# Mutating a minibinder against UPF0235 protein FraEuI1c_3270

The target was the UPF0235 protein FraEuI1c_3270 from Actinomycetes.

Target sequence: MRVTIRVRPGASGTAVGGELGGPDGEPSLVVRVCARAVDGKATEAALRALADALGLRRADVSLVHGATSRTKLVEIAASPADEPALRDRLTALRQRR

Starting binder sequence: SSKYEKDNEWIYQSMKKNLTEEQLQSPAFVLRFAIEYMGIEEDDEKAIRELMKFARRKGLFQQ

Folding the sequences together gives this model.
């Protein structure tokens, strides 16, 4: 299953929650990370933060598109049995403040 | 291969879904879309240059 995220590097703390308007009218889930973009570590930190927020292993989350941008398309490797709970969790995360 | 080519194809397809044909011919609208919705940094000269070069190769900005 795929999810669009918006990474905000250089934050004071790691947080996953909230949404912004994204491409194709799909909301992007906001992912805040402390790593700065100039260090080249923000993407990895964002994928780890997303995996943790969903109760997944880092290996279950991979970058599909957006290596050069803060809006990223992410693949979540999940069984069909787990997908409904993950979609509910993503909806809850997007609605956070 | 090049991460810019892969990302710029994705950005181009997103622009085609979200911008009118007239907006696609405007470098200003294309750049604004890339910064605001795709999150390319305003000061990332290489990313901007690669996107605009990619857009010209697709035939944009000819009119």

All structures and binding outcomes below were predicted by computation, and none was measured.

## Trial 1: K6Y

The mutation K6Y replaced a lysine in the binder's first helix that hydrogen-bonded to the backbone of target V64 and rested against H65. Predicted binding was far worse than that of the starting design, which remained the incumbent, or best design so far. The variant had no reliable pose, perhaps because a rigid ring could not reproduce lysine's flexible reach.

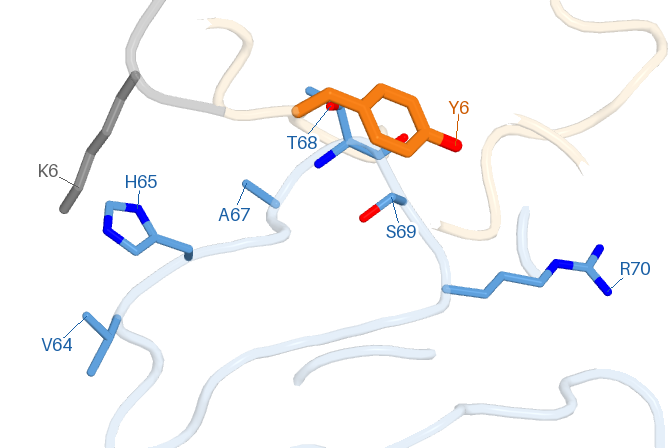
K6Y is overlaid on the earlier pose near target V64 and H65, with the old side chain gray, the new one orange and target residues blue. Only one of the repeated predictions is pictured each time, with dashes for its possible hydrogen bonds; only those that persist from model to model count as bonds in the text.

## Trial 2: K3S

Binder K3, which leaned on target T68 from the same helix, was shortened to serine. The prediction was that the binder would likely bind no differently, and the incumbent stayed. Serine only grazed target A67 and T68, suggesting that the lysine's packing contributed little.

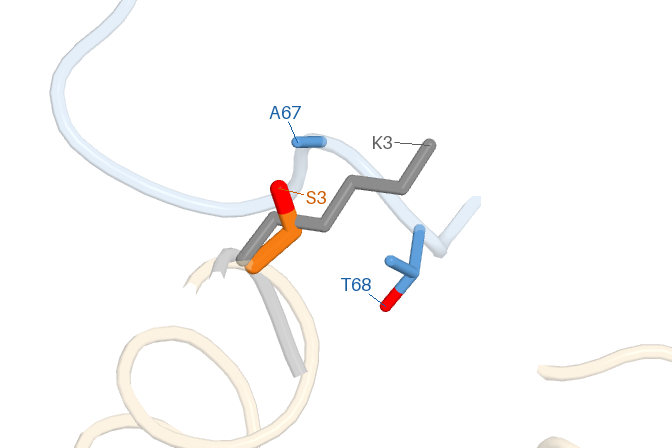
K3S is shown beside target A67 and T68.

## Trial 3: D7Y

Tyrosine replaced binder D7, a first-helix residue that hydrogen-bonded to the target loop backbone at G66, A67 and T68, and to the T68 side chain. By the model's reckoning, the variant was a far weaker binder than the incumbent. It could not be placed with confidence. A compact carboxylate can accept several hydrogen bonds from a loop, an arrangement that tyrosine probably could not match.

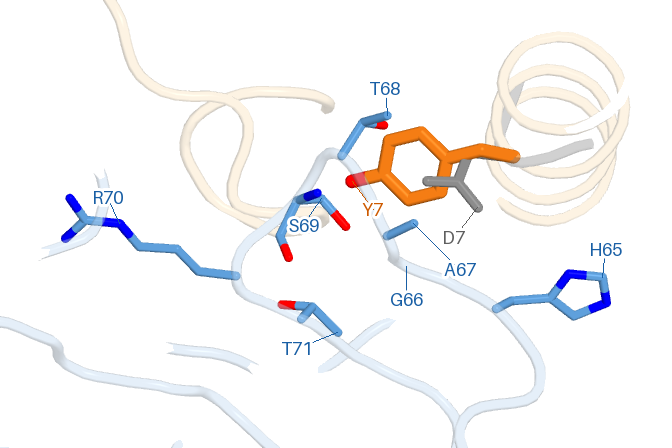
D7Y is overlaid on the earlier pose beside target G66, A67 and T68.

## Trial 4: D7A

D7A removed the binder carboxylate that engaged target G66 through T68. The result was a much weaker predicted hit than the incumbent, with no dependable pose. Because alanine is small and suits helices, lost hydrogen bonds were a likelier cause than crowding.

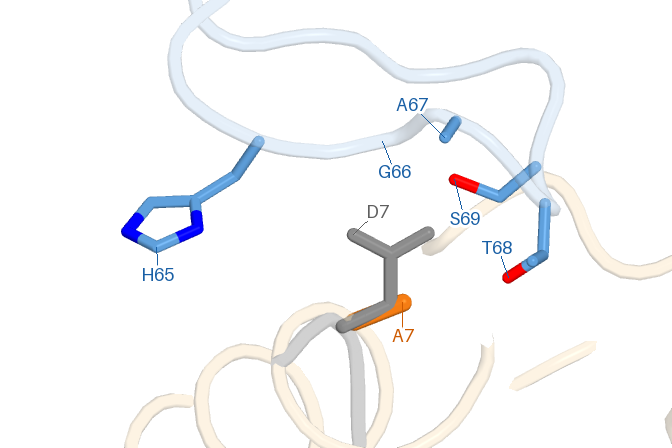
D7A is superimposed on the earlier pose near target H65 through S69.

## Trial 5: D7H

D7H put an imidazole where the binder's aspartate had bonded to the loop and packed against target G66 and T68. The modelling suggested that this might render the binder far less potent at binding than the incumbent. No convincing complex emerged. Histidine can form hydrogen bonds, but presumably lacked the necessary shape and negative charge.

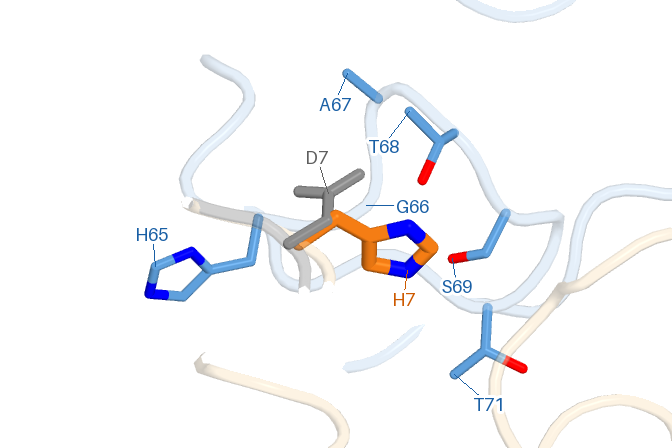
D7H is laid onto the earlier pose alongside target G66 through S69.

## Trial 6: D7Q

D7Q exchanged the binder's loop-binding aspartate for a longer, neutral amide. Against the incumbent, its predicted binding was judged far worse. Its placement was uncertain, and polarity alone seemed insufficient for the target backbone at G66 through T68.

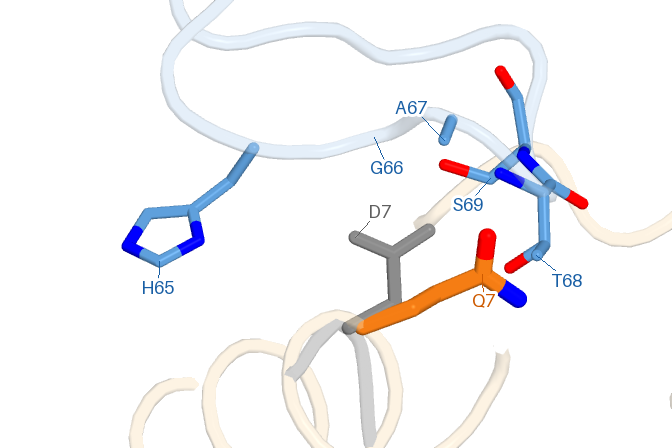
D7Q is overlaid on the earlier pose near target G66, A67 and T68.

## Trial 7: W10F

Phenylalanine replaced binder W10, which extended from the first helix across target H65, G66, T71, K72 and L73. Computed binding after W10F was far worse than that of the incumbent. No trustworthy pose was found, possibly because the smaller ring covered too little of this surface, formed largely by strands.

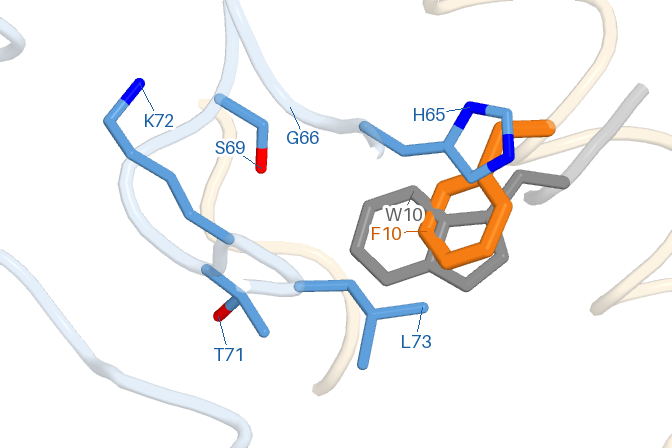
W10F is shown with target H65, G66 and T71 through L73.

## Trial 8: N18Y

Binder N18, farther along the first helix, was changed to tyrosine. The asparagine had touched target D24 and hydrogen-bonded to its backbone and side chain. Given N18Y, the binder was expected to bind about as well as before, so the incumbent was kept.

Y18 lay against target P23 and D24 without those hydrogen bonds. Binder Y37 traded contact with target G21 for P23, while binder M38 lost its contact with P23. The new packing may have offset the losses, or the polar bonds may have mattered little.

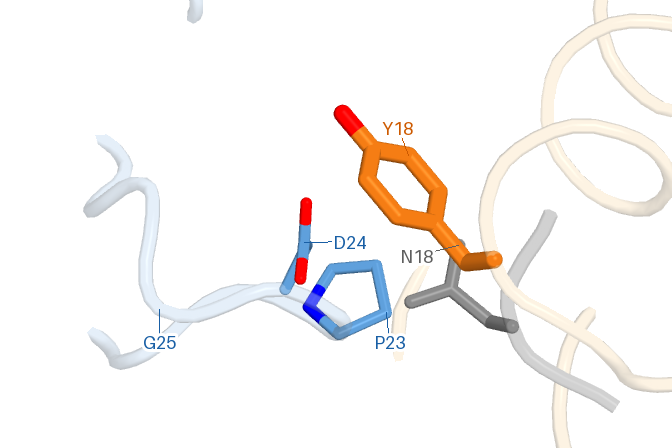
N18Y is shown beside target P23, D24 and G25.

## Trial 9: W10G

W10G deleted the binder side chain that spanned target H65, G66 and T71 through L73. The model reckoned the variant a much weaker binder than the incumbent and gave it no secure position. Loss of the indole's packing was the likely cause, and glycine may also have loosened the helix.

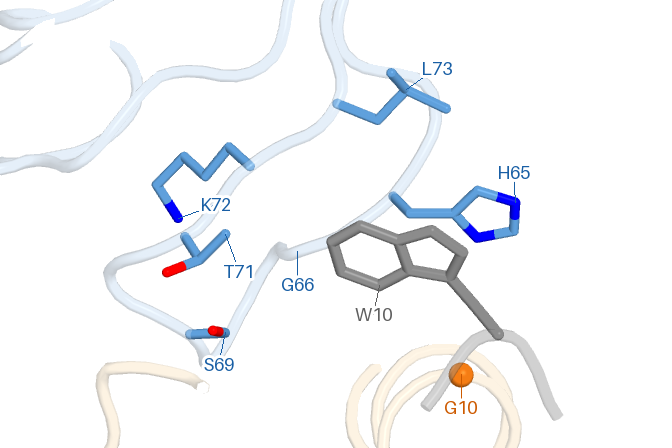
W10G is shown opposite target H65, G66, T71, K72 and L73.

## Trial 10: W10T

W10T set a short, branched side chain where the binder's indole had covered the patch around target H65 and L73. In the prediction, this binder was a far weaker hit than the incumbent. Its binding mode was unresolved, and threonine was probably too small to bridge the patch.

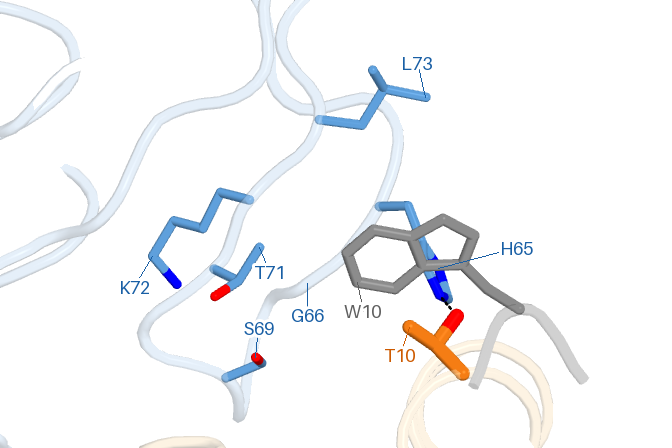
W10T is shown near target H65, T71 and L73.

## Trial 11: W10Y

W10Y substituted a phenol for the binder indole lying across the same target patch. According to the model, the mutation might leave the binder much less potent at binding than the incumbent. No reliable pose resulted. An aromatic ring with a hydrogen-bond donor apparently could not stand in for tryptophan's broad, fused rings.

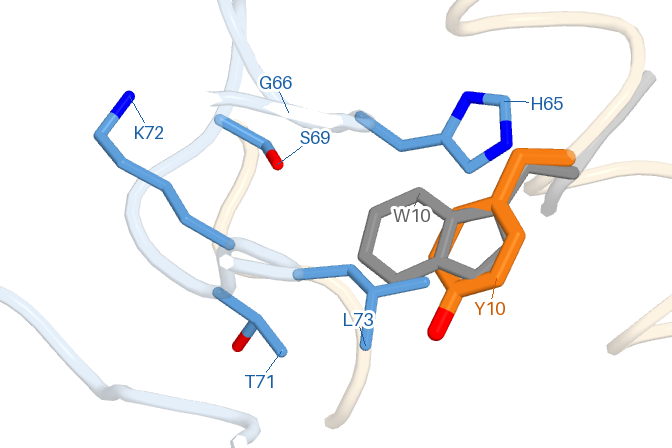
W10Y is shown with target H65, G66 and T71 through L73.

## Trial 12: M38Y

Tyrosine replaced M38 in the binder's third helix. The methionine had touched target P23, while its backbone hydrogen-bonded to target S69 and the backbone of T71. The variant's computed binding was judged better, and it became the incumbent.

Y38 kept those backbone bonds, added one to the backbone of target R70 and packed against T71. Binder N18 and Y37 now touched target P23, although N18 lost its hydrogen bonds to target D24 and binder G39 lost its bond to R70. The gain plausibly came from seating a ring against T71 while neighbors took over the proline contact.

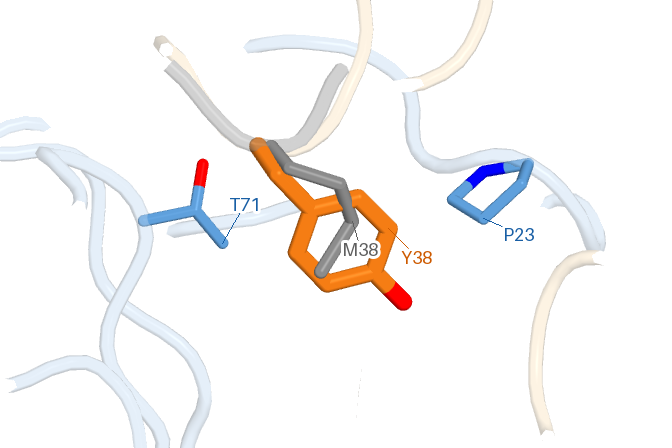
M38Y is shown with target P23 and T71.

## Trial 13: D7E

With M38Y carried forward, D7E lengthened the binder side chain that gripped target G66 through T68. Modelled binding was far worse than that of the incumbent, and no credible pose was obtained. Since glutamate preserved the charge, the loop appeared to require a carboxylate at aspartate's particular reach.

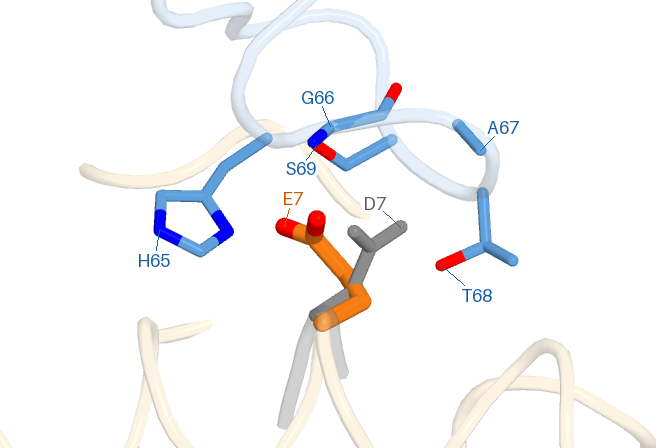
D7E is superimposed on the earlier pose beside target H65 through S69.

## Trial 14: E41Q

E41Q neutralized a binder loop residue that lay against target R70 and formed a salt bridge with it. With this mutation, the binder was predicted to bind better, and it replaced the incumbent.

Q41 retained the packing and made a hydrogen bond to R70 instead. The contacts alone did not explain the gain. A neutral amide may have cost less to desolvate, or eased repulsion within the binder's acidic stretch from position 41 to 45.

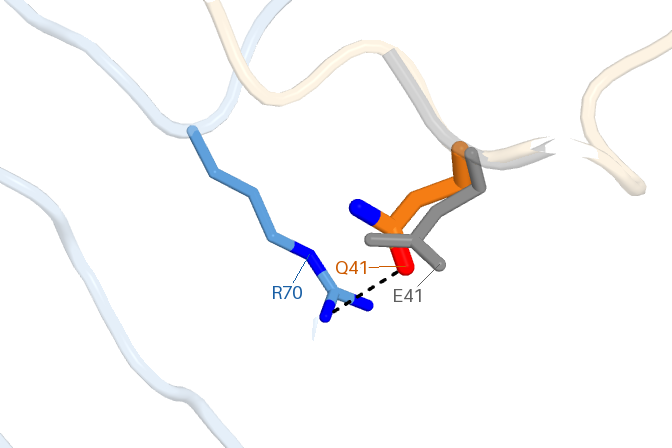
E41Q is shown beside target R70.

## Trial 15: W10Q

In the binder carrying M38Y and E41Q, glutamine replaced the W10 that covered target H65, G66 and T71 through L73. By the model's estimate, this was a far weaker binder than the incumbent. It had no well-defined pose, consistent with a flexible amide being unable to supply the indole's flat packing surface.

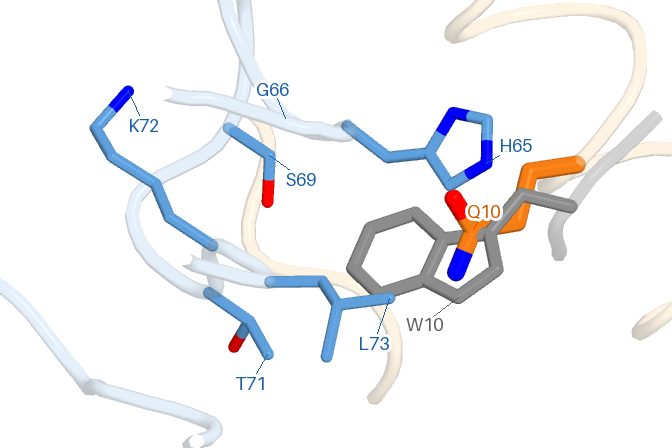
W10Q is shown opposite target H65, G66 and T71 through L73.

## Trial 16: Y37E

Glutamate replaced binder Y37, a third-helix residue that lay over target G21, G22 and P23 and hydrogen-bonded through its backbone to T71. Set against the incumbent, its predicted binding was judged far worse, and the mutation was dropped.

E37 kept the P23 contact and the T71 bond but no longer covered the glycines. Binder N18 regained a hydrogen bond to target D24, and binder Y38 picked up packing with target P23 and a backbone bond with R70, which had lapsed in the incumbent. These apparently did not compensate. Glycines expose flat stretches of backbone, which probably suited a ring better than a carboxylate.

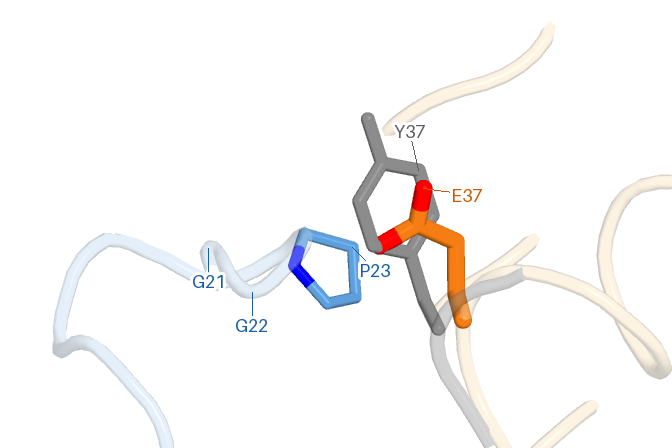
Y37E is shown against target G21, G22 and P23.

## The design with M38Y and E41Q

The best design carried M38Y and E41Q. It had a confidently modelled interface and was predicted to bind far better than the starting design.

Final binder sequence: SSKYEKDNEWIYQSMKKNLTEEQLQSPAFVLRFAIEYYGIQEDDEKAIRELMKFARRKGLFQQ

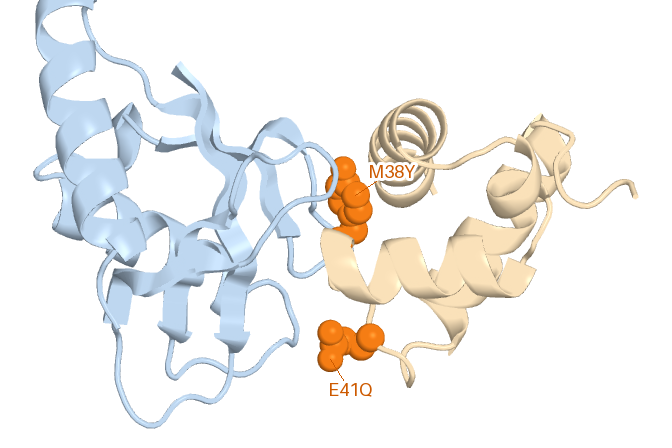
The final complex is shown with the target pale blue, the binder pale orange and the side chains introduced by M38Y and E41Q as orange spheres.

## What this target wanted from a binder

The predictions favored three anchors on the binder's first helix: aspartate at 7 to hydrogen-bond with the target's G66–T68 loop, tryptophan at 10 to cover the adjoining strands, and lysine at 6 to reach the backbone of target V64. Every replacement tried sharply weakened predicted binding, even the conservative D7E, W10F and W10Y, although only tyrosine was tested at position 6.

Elsewhere on the binder, they favored tyrosine at 37 over the target's G21–P23 loop, tyrosine at 38 against target T71 with its backbone bonds intact, and neutral glutamine at 41 beside target R70. Binder positions 3 and 18 each tolerated the one substitution tried. The changes to avoid were altering the reach or charge of D7, shrinking W10, putting tyrosine at 6, and exchanging the ring at 37 for an acid.